Interviewer: What makes this site a hard chemical problem?

Designer: The target, RHINO, is a fruit-fly protein, and the face in question mixes greasy and aromatic side chains with charged and polar ones. An antibody has to cover the greasy part without stranding its own charges there, yet still answer the polar groups around it. Every statement about structure or binding here comes from computed interface models and scores, not from laboratory measurement.

Interviewer: Here are the sequences, with residues numbered sequentially along each chain.
Target, RHINO: GSTKPFGVNRGLDLDKILHCYQMNDDLFMFVTWKGCSSIDAVHINDIKEAYPLQIIKYFESLRIIVPKGSGSGSGSGS
Starting antibody, heavy-chain then light-chain: VH: EVQLVESGGGLVQPGGSLRLSCAASGFTISDYAMHWVRQAPGKGLEWVAGIWLEEGKTYYADSVKGRFTISADTSKNTAYLQMNSLRAEDTAVYYCARTDTPGDLILAYWGQGTLVTVSS VL: DIQMTQSPSSLSASVGDRVTITCRASQDIYKFLAWYQQKPGKAPKLLISWASSLQSGVPSRFSGSGSGTDFTLTISSLQPEDFATYYCQQAMTLPLTFGQGTKVEIK

Predicted complex (target, then binder):
């Protein structure tokens, strides 16, 4: 082709998520790849199926997790 | 009050070497990516190299790979560009720049530039 | 590499004119585009990030639009301090690449 592959089309394993940018309903991540000297902005939908743990760890590193309906896990009632 | 101050430019013969410095203040360079961008007289902007200090990774334009080395000294809050095997086409003003955020590719802050002239 | 093509390469305009500069990317870069202003003897200055987000301290007469491959920088009413060269830059992947520049001159 006339263009170099980028993003997931490089066929490389994800290395690190560096930054996240939201464009309305779209969420992009700047990432690095194992075996490649580049930084790419990729849509989260391109990597969330293959790398869910890395995405979770990235968001955990930014701030305190705010779980919905968090409970202590102990029996309720009283 | 982010400031970037380049130094080390000058006149050098083809095949020679020169080391540029970029002294940063108002932020810690290990928190961002630092880049060098050059501009030949009367011409446009050309990205040269970048360094991602947290990861220790460096990136180069094809035109300078094998000849230029970007580095940084976090204790001096200073980035460097070692330029070896210089050619006439390397003649340019060299700017250092810092990204907007730690992980993006937007060049939000620029130094004043330092002129490198490669001439016989 | 993603190529960035600016149009026009230069233009002449009077104070008060509306000025439009275009930038085309060789592939879809979504909104990963920055605009810079450069005056003679000075470093580039970031005007607009993410295609349309105005940087702090930049006058509101500057605006950016577009997504995908086609982008526009508009100066709604040109002022004397706006005579400069303008560059677009894709911010999606390395190598970083710039348009060739558009010089805005006094008519």
């Amino acid at each position: 082709g006339s263009t170099k592959p980028f993003g997931v089309n490089r066929g490389l394993d994800l290395d690190k998520i560096l930054h996240c940018y939201q464009m309305n309903d779209d969420l992009f991540m700047f990432v690095t790849w194992k075996g490649c000297s580049s930084i790419d902005a990729v849509h989260i939908n391109d990597i969330k199926e293959a790398y869910p743990l890395q995405i979770i760890k990235y968001f955990e590193s930014l701030r305190i997790i705010v779980p919905k309906g968090s409970g202590s896990g102990s029996g309720s009632g009283s | 009050e982010v400031q970037l101050v380049e130094s080390g430019g000058g006149l050098v013969q083809p095949g020679g070497s020169l080391r540029l410095s970029c002294a940063a203040s108002g932020f810690t360079i290990s928190d961002y990516a630092m880049h060098w961008v050059r501009q030949a007289p009367g011409k446009g902007l050309e990205w040269v190299a970048g360094i991602w200090l947290e990861e220790g990774k460096t990136y180069y334009a094809d035109s300078v790979k094998g000849r230029f080395t970007i580095s940084a000294d976090t204790s001096k809050n200073t980035a460097y560009l070692q330029m070896n095997s210089l050619r006439a086409e390397d003649t340019a003003v060299y700017y250092c720049a810092r990204t907007d955020t730690p992980g993006d590719l937007i060049l939000a802050y620029w130094g004043q530039g330092t002129l490198v002239t490669v001439s016989s | 590499d993603i190529q960035m093509t600016q149009s026009p390469s230069s233009l002449s305009a009077s104070v008060g004119d509306r000025v439009t500069i275009t930038c085309r990317a060789s592939q879809d870069i979504y909104k990963f585009l920055a605009w810079y202003q450069q005056k003679p003897g000075k470093a580039p200055k970031l005007l607009i990030s993410w295609a349309s987000s105005l940087q702090s301290g930049v006058p509101s007469r500057f605006s950016g639009s577009g997504s995908g491959t086609d982008f526009t920088l508009t100066i709604s009413s040109l002022q004397p301090e706006d005579f400069a060269t303008y560059y677009c830059q894709q911010a999606m992947t390395l190598p970083l690449t710039f348009g060739q520049g558009t010089k805005v001159e006094i008519k």

Designer: That antibody is the first reference. In its model, heavy-chain Leu105 and light-chain Phe32 and Trp50 meet the target's strand residues, among them Tyr21, Met23, Phe28 and Phe30. Heavy-chain Glu55 pairs with target Lys16, and light-chain Thr93 bonds around target Asp40.

Interviewer: Take heavy-chain T58Y/L105R, in CDR-H2 and CDR-H3. Should this pair be avoided?

Designer: Yes, predicted binding drops by a large margin, so the reference stays. Thr58 only grazes target Ser37, while Leu105 packs against target Phe30 and Ile39. The candidate's own contacts can't be modelled reliably. Arg105 probably suits that greasy patch poorly because it carries a charge, though T58Y may contribute.

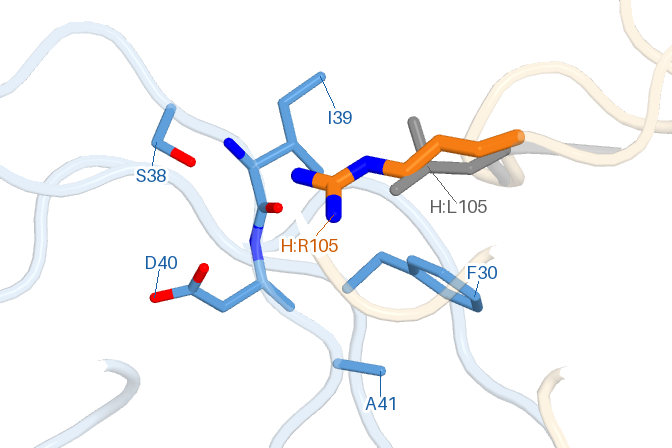
Heavy-chain L105R, laid onto the earlier pose, near target Phe30, Ile39 and Asp40; old side chain gray, new one orange, target residues blue. In every panel, a dashed line is a polar contact in that particular model; the description keeps to bonds found in a majority of the models.

Interviewer: Next, heavy-chain D104S in CDR-H3 with light-chain T93V in CDR-L3. Does the pair favour binding or disfavour it?

Designer: It disfavours it, by the predictions, and the reference is unchanged. Asp104 rests against target Phe30. Thr93 hydrogen-bonds to target Ser38 and Asp40, and to the backbone of Ile39. Valine's side chain can't hydrogen-bond, which may explain part of the loss, but the new contacts are uncertain and D104S is a second suspect.

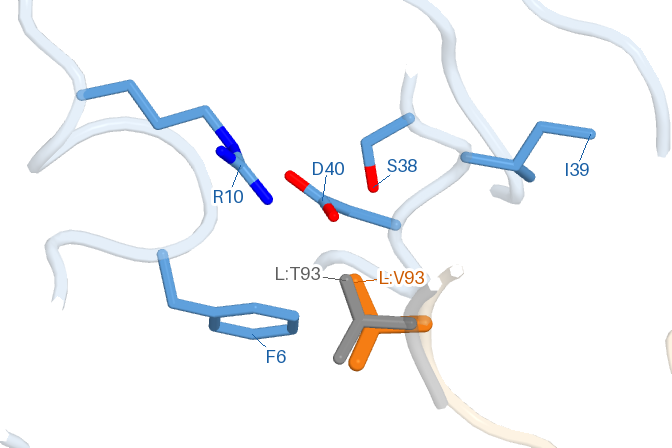
Light-chain T93V near target Ser38, Ile39 and Asp40.

Interviewer: If heavy-chain G103D in CDR-H3 and light-chain Y30L in CDR-L1 were the only differences from the reference, would predicted binding remain the same?

Designer: No, it would decrease sharply, and neither mutation is kept. Gly103 lightly touches target His19 and Phe30; Tyr30 packs on target Phe28. Leucine is greasy but has no aromatic ring to set against that phenylalanine, a possible reason. The model gives no dependable new contacts, so the blame can't be divided.

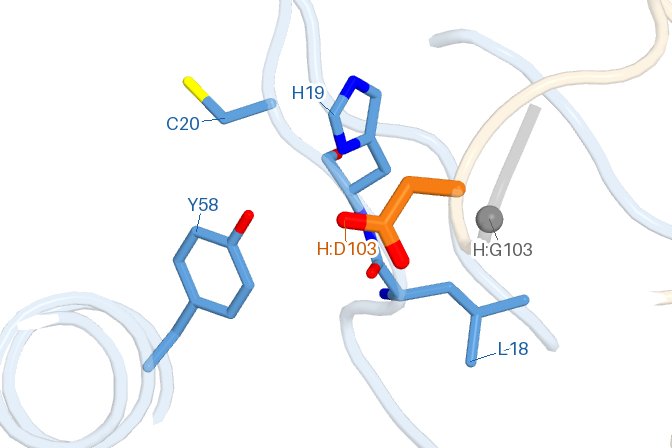
Heavy-chain G103D, laid onto the earlier pose, near target Leu18 and His19.

Interviewer: Suppose light-chain Y30L comes instead with heavy-chain L105N in CDR-H3. What happens to binding?

Designer: It would probably weaken, and the predicted fall is again large. The reference holds. Leu105 covers target Phe30 and Ile39, and asparagine offers a polar group where those neighbours are greasy. That is a plausible cause, but Y30L is present too, and the new contacts are unresolved.

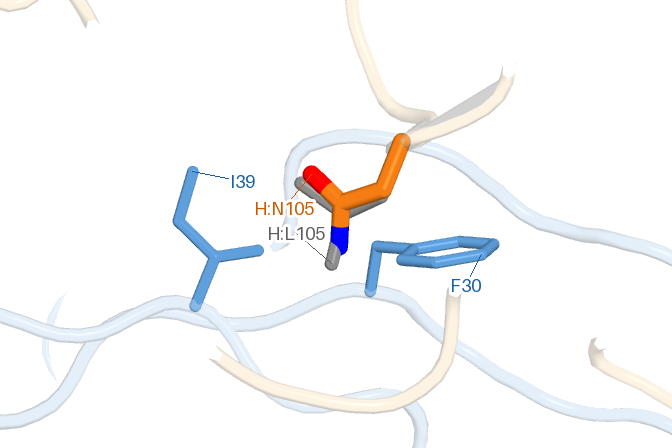
Heavy-chain L105N, laid onto the earlier pose, beside target Phe30 and Ile39.

Interviewer: What's a triple candidate likely to do to binding: heavy-chain K57E in CDR-H2, heavy-chain G103N in CDR-H3 and light-chain L94V in CDR-L3?

Designer: Likely enhance it, according to the predictions, so all three mutations enter the reference. Lys57 pairs with target Asp15; Glu57 pairs with target Lys16 instead. Asn103 hydrogen-bonds to target His19 and packs on it, where glycine has no side chain to do so. Val94 keeps packing on target Ile39, and its backbone now bonds to Ser38 and Ile39. Light-chain Asp1 loses its salt bridge to target Lys4. The added polar contacts may outweigh that, but the three mutations aren't separated.

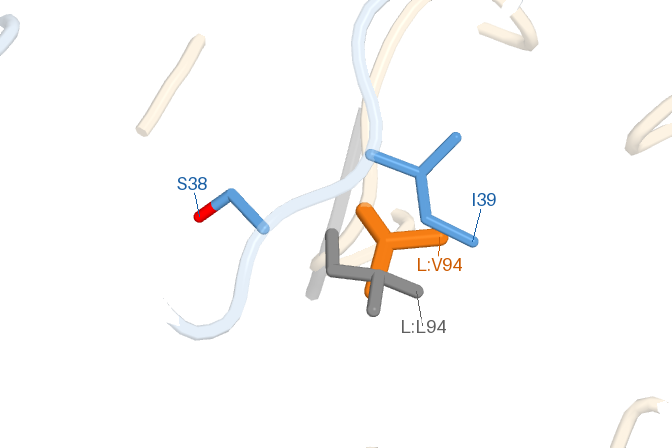
Light-chain L94V beside target Ser38 and Ile39.

Interviewer: Now heavy-chain Y59W in CDR-H2 with light-chain P95D in CDR-L3. Does this candidate bind more tightly than the reference?

Designer: No, it is predicted to bind much less tightly, and the reference stays. Tyr59 packs on target Ser37 and Ile39, and Pro95 grazes Ser38. Tryptophan is also large and aromatic, so lost greasiness doesn't obviously explain the Y59W side. With no reliable contacts for the candidate, the cause stays open.

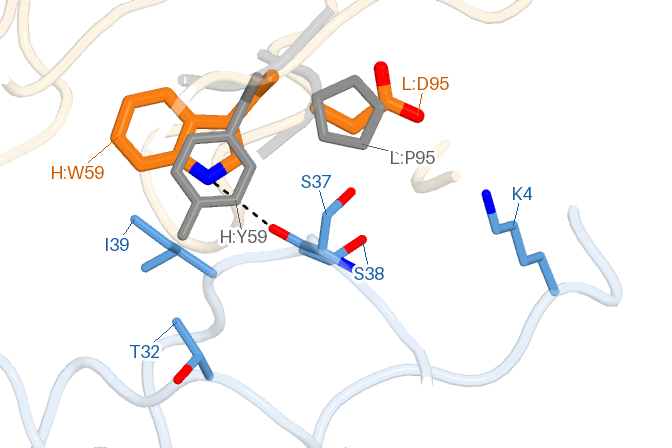
Heavy-chain Y59W and light-chain P95D near target Ser37, Ser38 and Ile39.

Interviewer: Should heavy-chain P102R in CDR-H3, joined with light-chain K31Y in CDR-L1, be avoided?

Designer: Yes, predicted binding drops heavily, and neither is carried forward. Pro102 sits lightly against target His19, and Lys31 lays its side chain on target Met23. Arg102 adds both bulk and charge at a light contact, which may be disruptive. The candidate's contacts are too uncertain to test that, or to clear K31Y.

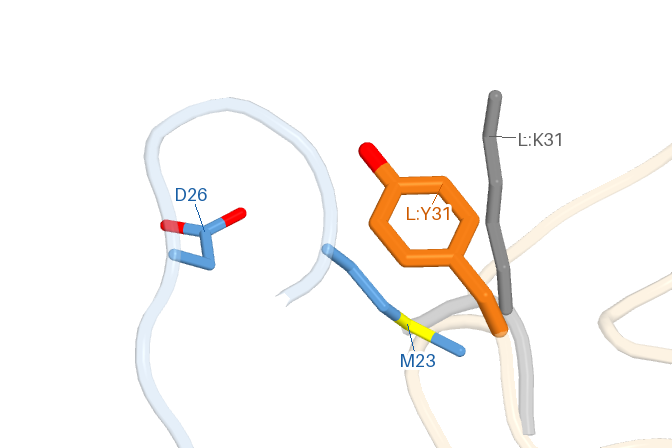
Light-chain K31Y near target Met23 and Asp26.

Interviewer: Light-chain Q27M in CDR-L1 and T93Q in CDR-L3: does the pair favour binding or disfavour it?

Designer: Favours it, the predictions say, and both join the reference. Residue 27 packs on target Phe6 before and after, but methionine is the greasier partner, a likely advantage. Gln93 still packs on Phe6 and hydrogen-bonds to target Asp40, though it gives up Thr93's bond to the backbone of Ile39. The gain belongs to the pair.

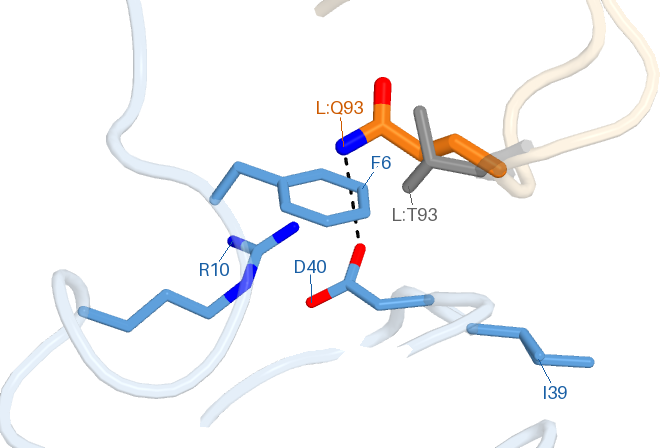
Light-chain T93Q near target Phe6, Ile39 and Asp40.

Interviewer: If light-chain M27Q, which restores the earlier glutamine, and M92N in CDR-L3 were the only differences from the reference, would predicted binding remain the same?

Designer: No, it would decrease greatly, so Met27 and Met92 remain. Both pack on target Phe6, and Met92 also shares a backbone-to-backbone hydrogen bond with target Ala41. The pair swaps two greasy side chains for polar ones beside a phenylalanine, which probably hurts. The new contacts themselves aren't modelled with confidence.

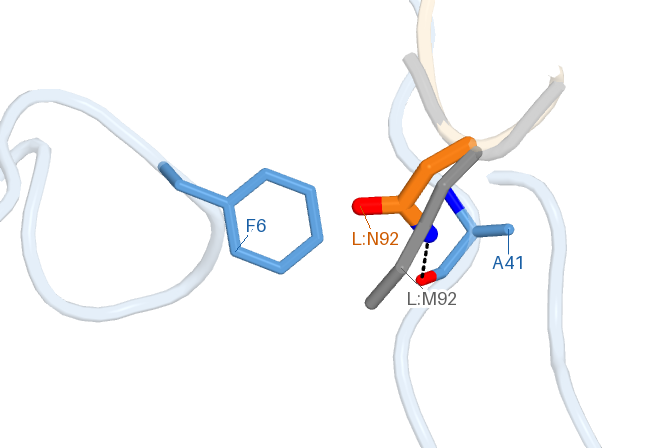
Light-chain M92N beside target Phe6 and Ala41.

Interviewer: Suppose heavy-chain D100E in CDR-H3 and light-chain Q93V in CDR-L3 are introduced. What happens?

Designer: Binding would probably weaken, with a large predicted loss, and the reference is kept. Residue 100 has no steady target contact with either acid. Val93 still packs on target Phe6 but loses the hydrogen bond to Asp40, and light-chain Ile2 also comes away from Phe6. The missing hydrogen bond is the clearest candidate cause, though not an isolated one.

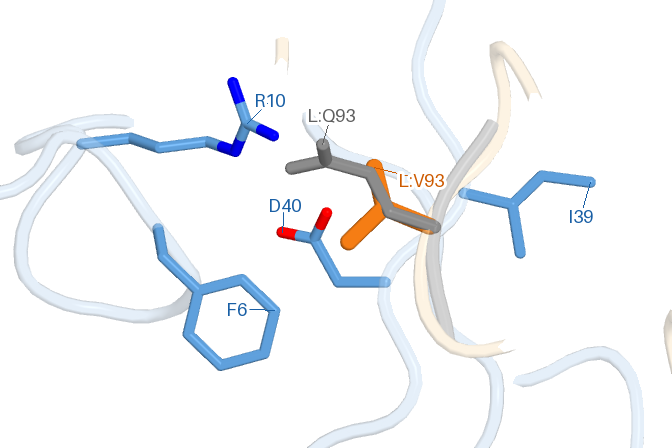
Light-chain Q93V near target Phe6 and Asp40.

Interviewer: What's heavy-chain N103S in CDR-H3, paired with light-chain F32Y in CDR-L1, likely to do to binding?

Designer: Likely diminish it, and by a lot in the predictions; the reference doesn't change. Asn103 hydrogen-bonds to target His19 and packs on it. Phe32 sits among target Met23, Phe28, Phe30 and Ala41. Tyrosine brings a polar hydroxyl into those greasy surroundings, a possible penalty, but the variant's contacts are unclear and N103S may matter as well.

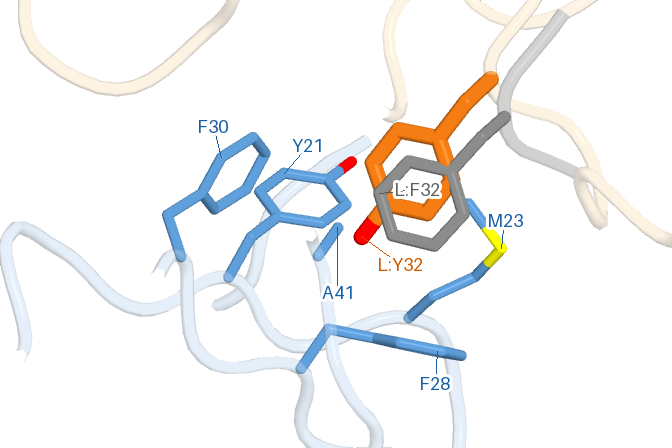
Light-chain F32Y among target Met23, Phe28, Phe30 and Ala41.

Interviewer: Heavy-chain D104S/L105P in CDR-H3, plus light-chain M92N in CDR-L3: does that candidate bind more tightly than the reference?

Designer: No, far less tightly, as predicted, so none of the three is kept. The contacts don't account for it well. Pro105 still packs on target Phe30, residue 104 has no steady contact either way, and Asn92 keeps Met92's contacts while adding a side-chain hydrogen bond to the backbone of Ala41. Light-chain Ile2 does lose target Phe6, which seems a small change for so large a fall.

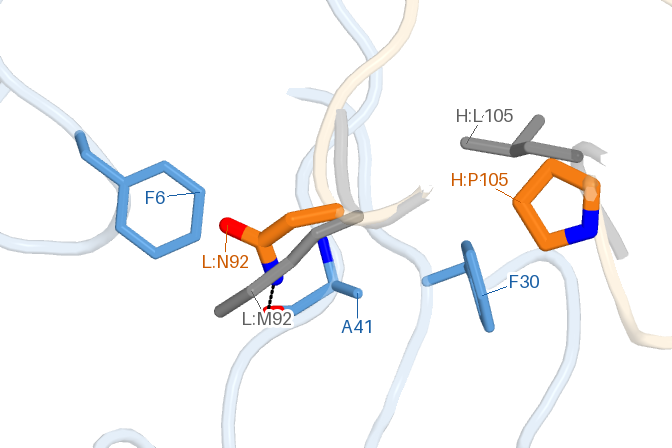
Light-chain M92N and heavy-chain L105P near target Phe6, Phe30 and Ala41.

Interviewer: Should heavy-chain E55K in CDR-H2 with light-chain F32M in CDR-L1 be avoided?

Designer: Yes, predicted binding falls steeply, and the reference stands. Glu55 packs on target Leu18 in the current model; Lys55 hydrogen-bonds to that residue's backbone instead. Met32 keeps target Met23, Phe28 and Ala41 but loses Phe30. Giving up the aromatic ring may cost something there, although E55K also reverses a charge.

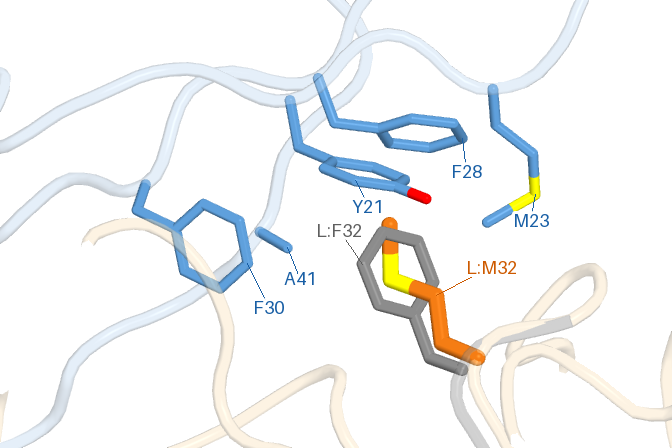
Light-chain F32M near target Met23, Phe28 and Phe30.

Interviewer: And heavy-chain P102F in CDR-H3 with light-chain F32K in CDR-L1: favourable or unfavourable?

Designer: Unfavourable, with a large predicted loss, so the reference remains. Phe102 gains packing on target Tyr21, but Asn103 shifts to Tyr21 as well and abandons His19. Lys32 holds target Phe28 and Ala41, even bonding to Ala41's backbone, yet loses Met23 and Phe30. A charge in that greasy setting is a likely problem, though P102F can't be excluded.

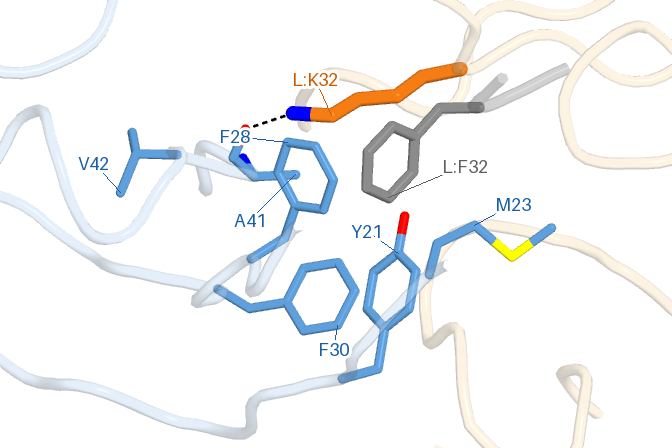
Light-chain F32K among target Met23, Phe28, Phe30 and Ala41.

Interviewer: If heavy-chain E55D in CDR-H2 and light-chain K31R in CDR-L1 were the only differences, would predicted binding remain the same?

Designer: Yes, about the same, so the reference keeps Glu55 and Lys31. Asp55 makes a salt bridge with target Lys16 where Glu55 packs on Leu18, and Arg31 stays on target Met23 as lysine does. Each mutation preserves its charge, which fits the small effect.

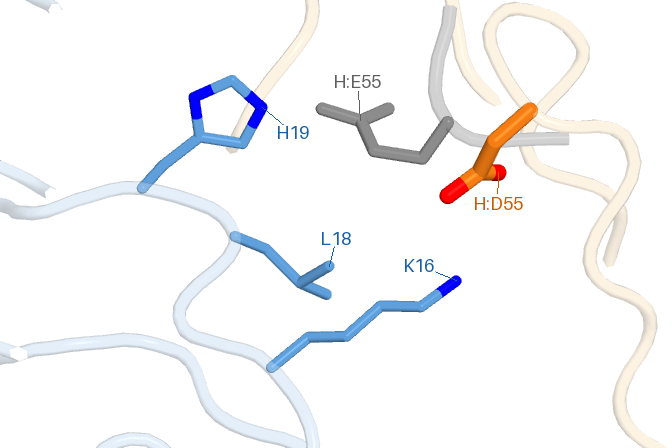
Heavy-chain E55D near target Lys16 and Leu18.

Interviewer: Suppose heavy-chain L105Y in CDR-H3 and light-chain M92F in CDR-L3 are introduced. What happens to binding?

Designer: It would likely improve, by the predictions, and both mutations are taken into the reference. Leu105 packs on target Phe30; Tyr105 covers Phe30, Ile39 and His19, and hydrogen-bonds to His19. Phe92 keeps the backbone bond to Ala41 and packs on Phe6, Phe28 and Ala41. Asn103 loses its hydrogen bond to His19 but still packs there. Broader aromatic contact probably helps, with credit shared by the pair.

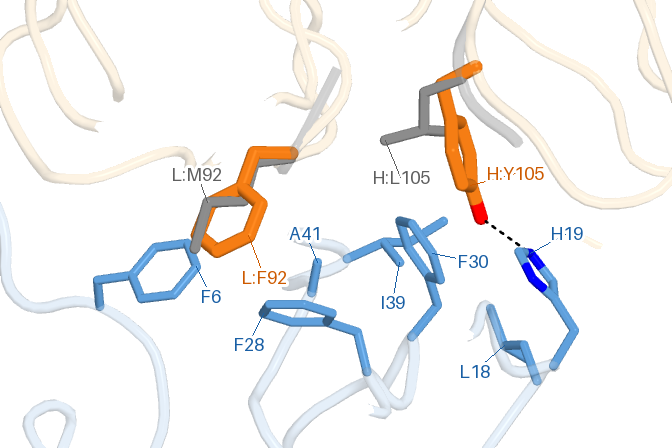
Heavy-chain L105Y and light-chain M92F near target His19, Phe28, Phe30 and Ala41.

Interviewer: Which design is the overall best, then?

Designer: This last reference, predicted to be far better than the start. It carries heavy-chain K57E/G103N/L105Y and light-chain Q27M/M92F/T93Q/L94V.
Final antibody, heavy-chain then light-chain: VH: EVQLVESGGGLVQPGGSLRLSCAASGFTISDYAMHWVRQAPGKGLEWVAGIWLEEGETYYADSVKGRFTISADTSKNTAYLQMNSLRAEDTAVYYCARTDTPNDYILAYWGQGTLVTVSS VL: DIQMTQSPSSLSASVGDRVTITCRASMDIYKFLAWYQQKPGKAPKLLISWASSLQSGVPSRFSGSGSGTDFTLTISSLQPEDFATYYCQQAFQVPLTFGQGTKVEIK

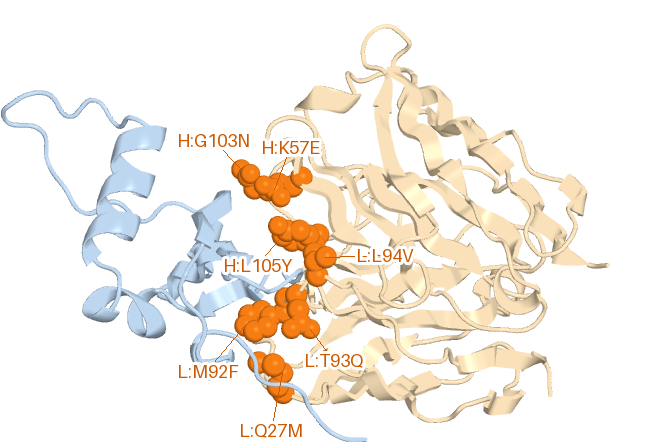
The whole final complex, target pale blue and antibody pale orange, with side chains that differ from the start as orange spheres.

Interviewer: What does this target want from a binder?

Designer: The predictions favor a greasy, largely aromatic core with polar contacts placed around it. Light-chain 32 is best left as phenylalanine: tyrosine, methionine and lysine all appear in losing candidates. Light-chain 92 wants a greasy side chain, with phenylalanine in the best design and asparagine in two losing ones. Light-chain Met27 suits target Phe6, and Tyr30 is worth keeping over leucine.

Heavy-chain 105 favors tyrosine, which joins greasy contact to a hydrogen bond; arginine, asparagine and proline all sit in losing candidates. At light-chain 93, keep a side chain that can hydrogen-bond to target Asp40, as threonine and glutamine do and valine can't. Heavy-chain Asn103 suits His19, and an acid at heavy-chain 57 suits Lys16. Heavy-chain 55 tolerates either acid, and light-chain 31 either lysine or arginine.

Avoid putting charge or poorly matched polarity into the greasy core, and be wary of changing heavy-chain Tyr59 or Pro102. Since every candidate combines mutations, these are leanings from predictions, not proven effects of single residues.